User: My target is 7,8-dihydroneopterin aldolase from Alphaproteobacteria: MTDRIFVTNLCLHGFHGVHKAEKSLGQKFFIDIDCRLGQPATSTDLMEETVHYGEVCDLAEELSGKTVFNLIETFAERIADAILQKWDIVEEVTVTVRKPSAPIRHLVDHVGVSITRARNG

The starting design is a 68-residue minibinder: SNAEILDWIGDIERIIEILKYLIRAYNKAKRTGEGGDARVADLADEIRIATYFLFAKVRQLKRVIAAQ

How does it sit on the target?

Reply: All structures and binding outcomes here are computed, not measured. On the binder's first helix, Asp7, Trp8 and Asp11 meet target Lys28, while Arg14, Ile15 and Ile18 gather around target Leu25.

On the second helix, Glu46 pairs with target Lys20, and Phe53 lies between the target's helix and its loop running from Pro100 to Asp109. Binder Ile49, Tyr52, Ala56, Arg59, Gln60 and Arg63 follow that loop. This design is the first template, meaning the best so far, on which each variant is built.

User: What does Ile49Asp do in the binder's second helix?

Reply: Predicted binding is reduced. Isoleucine rests against target His19 and Pro103, whereas the aspartate variant cannot be placed reliably on the target. A charge probably suits this contact poorly, since it is costly to strip of water.

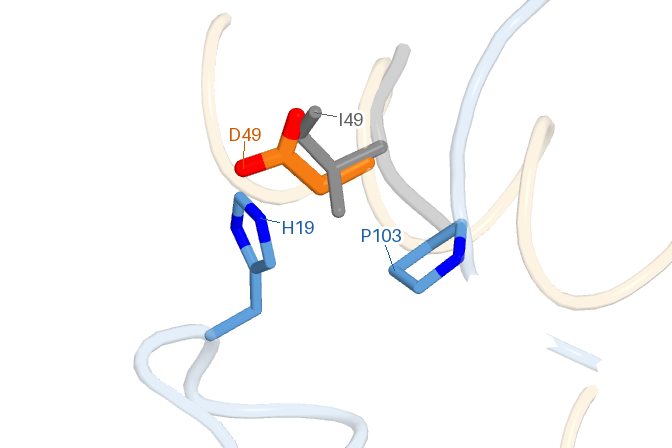
Ile49Asp, with the old side chain gray, the new one orange, and target His19 and Pro103 blue. These views use one predicted model apiece and draw its polar contacts as dashes; some don't hold up in repeat predictions, and the text doesn't count them.

User: And Glu46Gln, a turn earlier?

Reply: Predicted binding is essentially unchanged. Glutamine still touches target Lys20 but gives up the salt bridge. Binder Asp42 now pairs with that lysine, which may compensate.

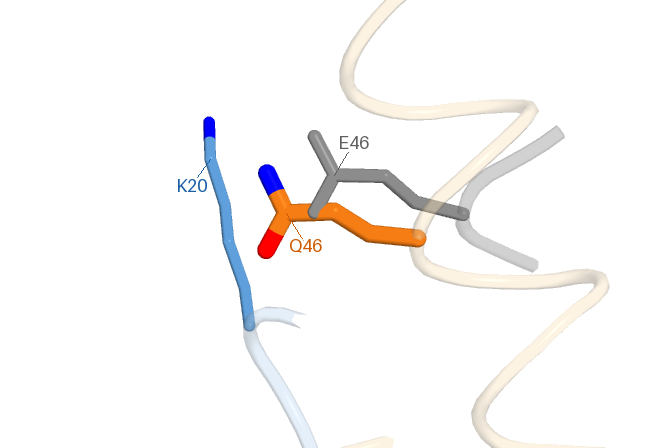
Glu46Gln beside target Lys20.

User: What about Arg63Gln, near that helix's end?

Reply: Computed binding holds about level. Packing and a salt bridge with target Asp109 give way to a hydrogen bond, so a neutral polar partner seems sufficient.

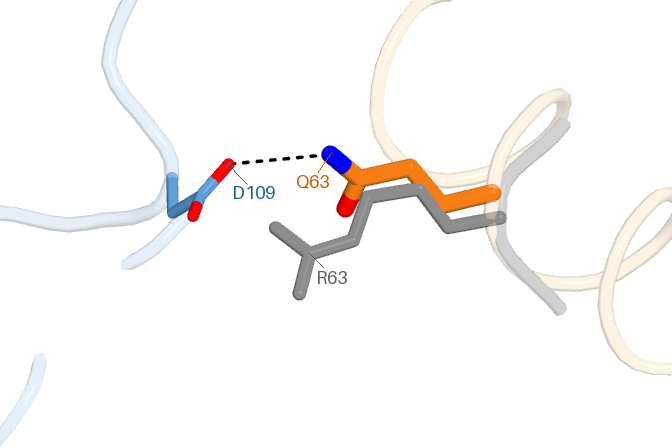
Arg63Gln beside target Asp109.

User: How does Arg59Leu fare?

Reply: There is little change in predicted binding. Arginine's hydrogen bond to the backbone of target Val108 is exchanged for nonpolar contact with target Leu107. Binder Arg63 picks up a bond to that backbone, perhaps evening the trade. The starting design remains the template.

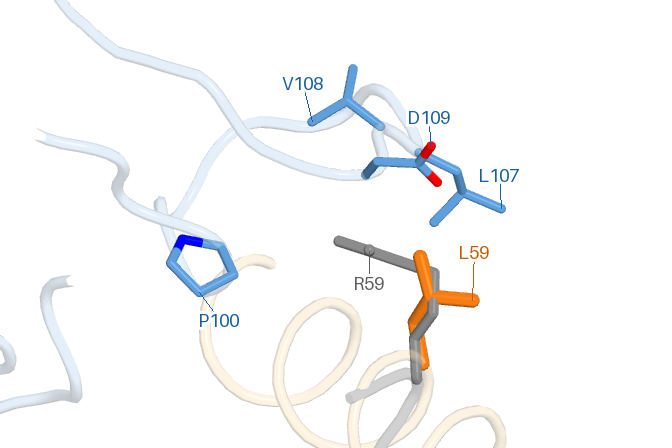
Arg59Leu with target Pro100, Leu107, Val108 and Asp109.

User: What happens with Ile18Leu on the first helix?

Reply: The modelled interface improves, and this variant becomes the template. Leucine keeps the contact with target Leu25 and also reaches Ala21, although binder Arg14 slips off Leu25. Branching farther from the backbone may fit this nonpolar face of the target helix better.

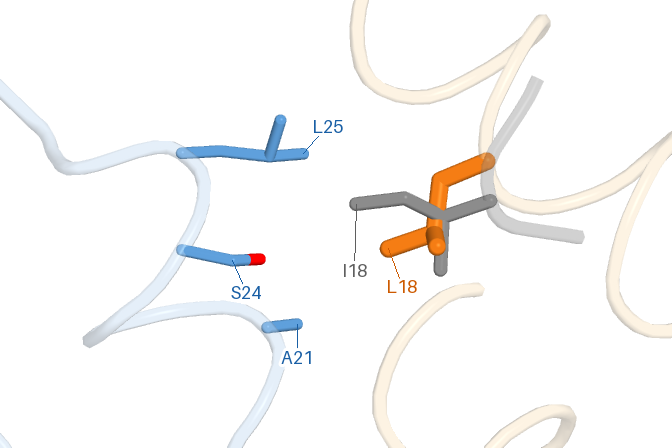
Ile18Leu with target Ala21, Ser24 and Leu25.

User: And Arg59Trp?

Reply: Computed binding goes up, so Trp59 is carried forward. In this template, arginine already touches target Leu107 and bonds to the Val108 backbone, and tryptophan does both. Binder Gln60 gains a bond to that backbone, while Arg63 loses one to the backbone of target Asp109. The broad, rigid ring may cover the loop better than arginine while offering a hydrogen bond that leucine cannot.

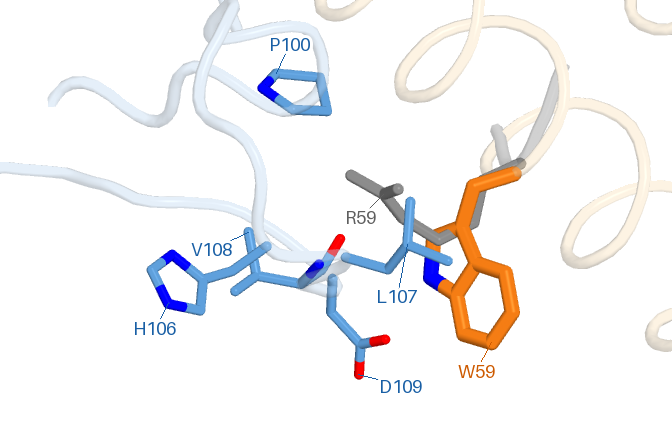
Arg59Trp with target Pro100 and His106 through Asp109.

User: What does Ile15Val do?

Reply: Predicted binding is stronger, and Val15 joins the template. Both side chains touch target Leu25, and binder Lys57 now lies against target Ser101. The smaller residue may let the helices settle differently, though its own contacts do not explain the gain.

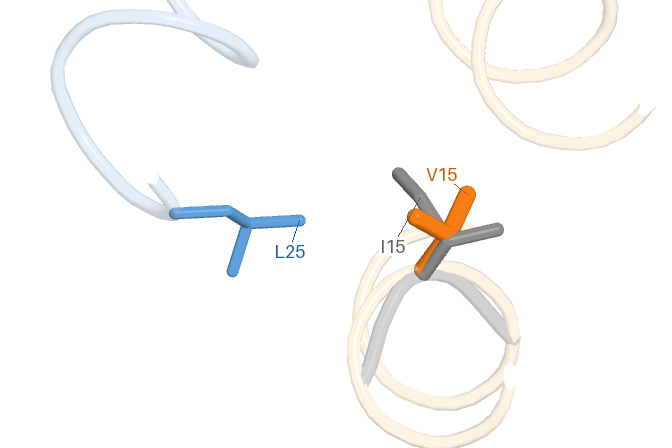
Ile15Val beside target Leu25.

User: And Val15Phe at the same position?

Reply: Computed binding goes down sharply. Phenylalanine still meets target Leu25, but binder Phe53 loses its contact with that leucine. The bulky ring probably crowds a shared space, consistent with valine outperforming isoleucine. Val15 stays.

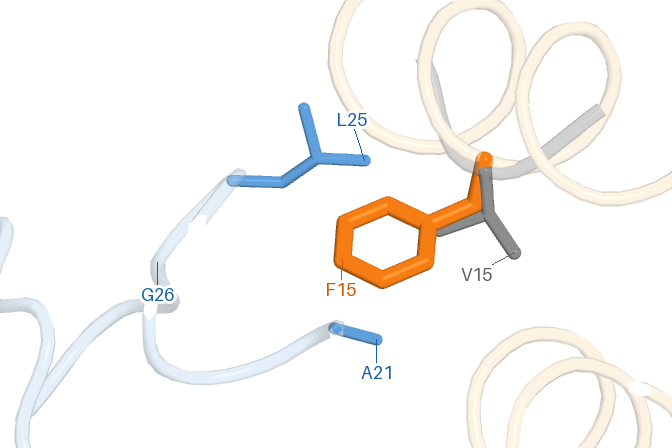
Val15Phe with target Ala21, Leu25 and Gly26.

User: What comes of Gln60Ala?

Reply: Predicted binding is about the same. Glutamine touches target Pro100 and bonds to the backbone at Pro100, Val108 and Asp109, while alanine makes no lasting contact. A new bond from binder Arg63 to the Asp109 backbone may offset some of the loss. The template keeps Gln60.

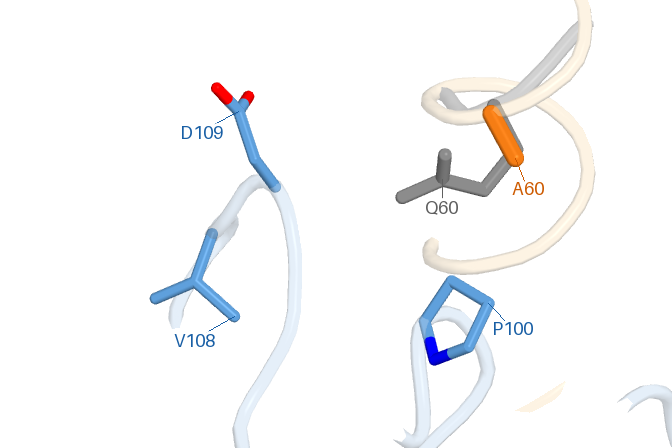
Gln60Ala with target Pro100, Val108 and Asp109.

User: How about Leu18His?

Reply: The modelled interface deteriorates. Histidine stays against target Leu25 but loses Ala21. Isoleucine also misses that alanine, which supports the idea that leucine's advantage lies in covering both.

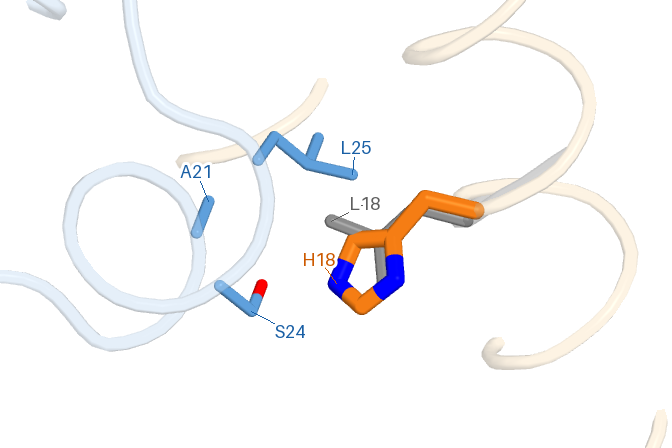
Leu18His with target Ala21, Ser24 and Leu25.

User: What does Phe53Asn do in the middle of the second helix?

Reply: Predicted binding is far weaker. Phenylalanine nestles among target Ala21, Glu22, Leu25, Gln27, Ser101 and Pro103. With asparagine, no dependable bound arrangement emerges. A small polar side chain presumably cannot fill the space between helix and loop.

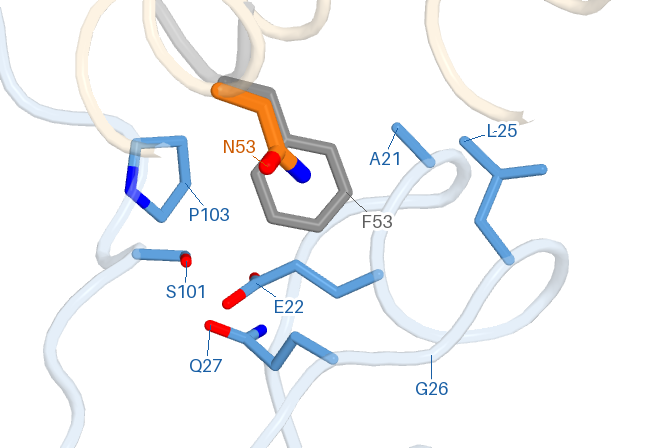
Phe53Asn with target Ala21, Glu22, Leu25, Gln27, Ser101 and Pro103.

User: And Phe53His?

Reply: This mutation also greatly reduces predicted binding. Histidine retains target Glu22, Gln27, Ser101 and Pro103 and adds a bond to the Ser101 backbone, but loses Ala21 and Leu25. The hydrogen bond apparently cannot replace that nonpolar packing.

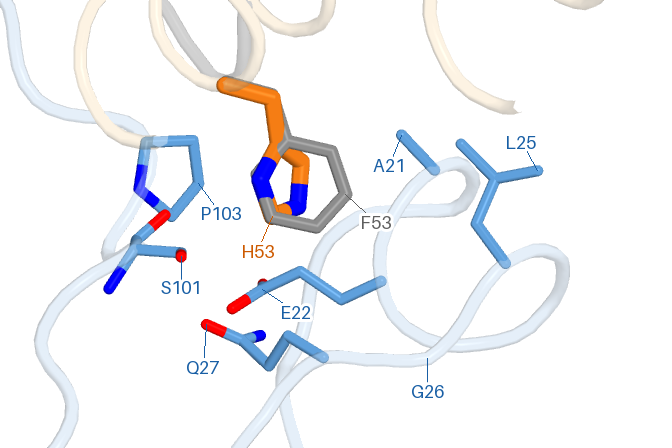
Phe53His with target Ala21, Glu22, Leu25, Gln27, Ser101 and Pro103.

User: What about Ala56Phe, a turn farther along?

Reply: The modelled interface deteriorates badly. Alanine touches target Ser101, and phenylalanine extends to Ile104 and Val108 as well. Its binder neighbours rearrange: Phe55 meets target Leu107, Lys57 leaves Ser101 for the backbone of target Gly26, and Gln60 loses its bond to target Pro100. Despite the added contacts, the ring probably wedges the helix out of its preferred position.

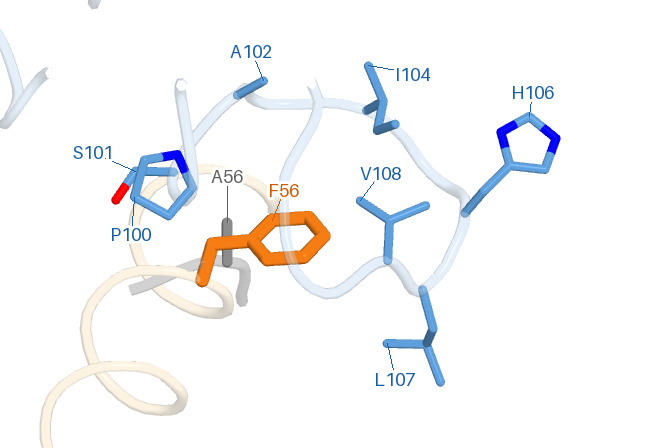
Ala56Phe with target loop residues including Ser101, Ile104 and Val108.

User: How does Arg14Leu fare on the first helix?

Reply: Computed binding hardly moves. In this template either residue only grazes target Leu25, so the position seems peripheral. Arg14 stays.

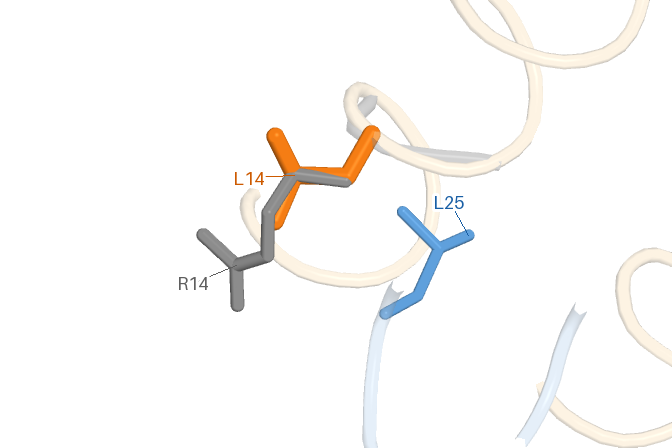
Arg14Leu beside target Leu25.

User: What about Asp11Glu and Phe55Gln together?

Reply: Predicted binding is improved, and both mutations enter the template. On the first helix, the longer Glu11 keeps the salt bridge to target Lys28 and adds packing against it. On the second, Phe55 only brushes target Leu107, whereas Gln55 rests against it and bonds to the backbone of target Arg105. Binder Trp59 also regains its bond to the target Val108 backbone, absent from the preceding template. Either mutation could be responsible, since neither appears alone.

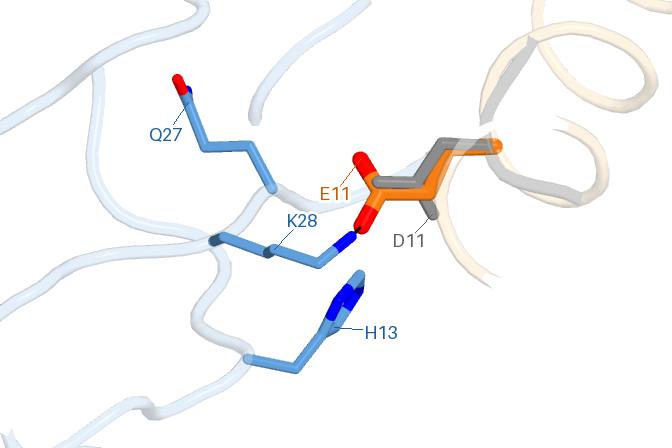
Asp11Glu with target His13, Gln27 and Lys28.

User: What does Gln60His do?

Reply: Computed binding goes down. Histidine keeps the backbone bonds to target Pro100 and Asp109 and adds packing against Asp109, but both it and binder Trp59 lack the template's bonds to target Val108. Since alanine is tolerated in an earlier template, the likelier problem is a ring disturbing its surroundings, rather than the absence of glutamine.

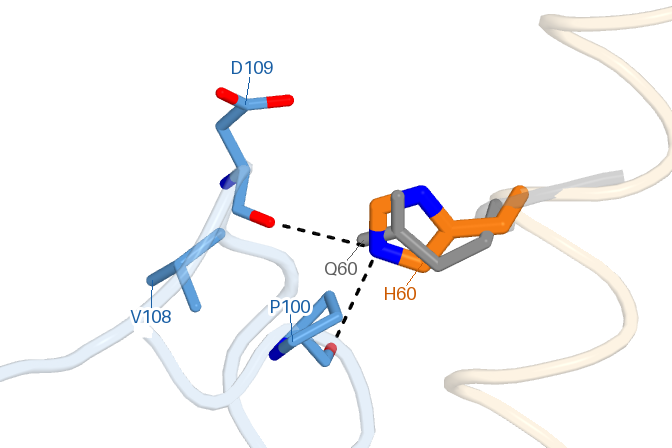
Gln60His with target Pro100, Val108 and Asp109.

User: And Phe53Tyr?

Reply: Predicted binding is weaker. Tyrosine keeps all of phenylalanine's partners and adds a bond to the backbone of target Gly26, so the contacts alone do not explain the result. Burying the hydroxyl may cost more than that bond returns.

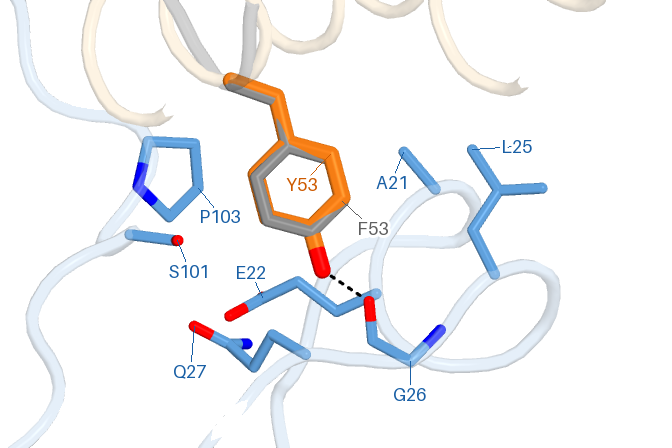
Phe53Tyr with target Ala21, Glu22, Leu25, Gly26, Gln27, Ser101 and Pro103.

User: Which design ranks highest overall?

Reply: The variant carrying Asp11Glu, Ile15Val, Ile18Leu, Phe55Gln and Arg59Trp, whose predicted binding is far stronger than the starting design's.

Its sequence is: SNAEILDWIGEIERVIELLKYLIRAYNKAKRTGEGGDARVADLADEIRIATYFLQAKVWQLKRVIAAQ

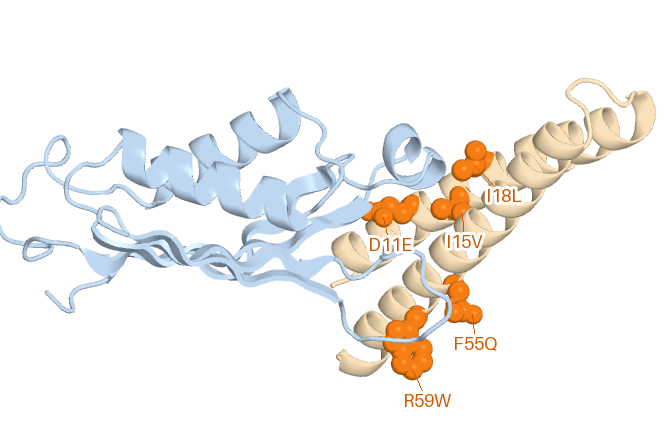
The final complex, with the target pale blue, the binder pale orange, and side chains that differ from the start as orange spheres.

User: What does this target want from a binder?

Reply: The predictions favor a closely fitted nonpolar centre. Binder Phe53 spans the target's helix and loop, outperforming asparagine, histidine and tyrosine, with hydrophobic Ile49 nearby against target His19 and Pro103. Leucine at binder position 18 covers target Ala21 and Leu25, while positions 15 and 56 do best with compact valine and alanine.

Along the target loop, the predictions favor side chains that both pack and bond to the backbone, as Trp59 does. Gln55 does so too, though its benefit is seen only together with Glu11, which faces target Lys28. Toward the edges, binder positions 14, 46 and 63 each tolerate the neutral replacement tried, and position 60 accepts alanine.

The changes to avoid are a negative charge at 49, polar groups at 53, large rings at 15 or 56, and histidine at 18 or 60. Extra contacts do not ensure stronger predicted binding, especially when they come at the expense of a neighbour's fit.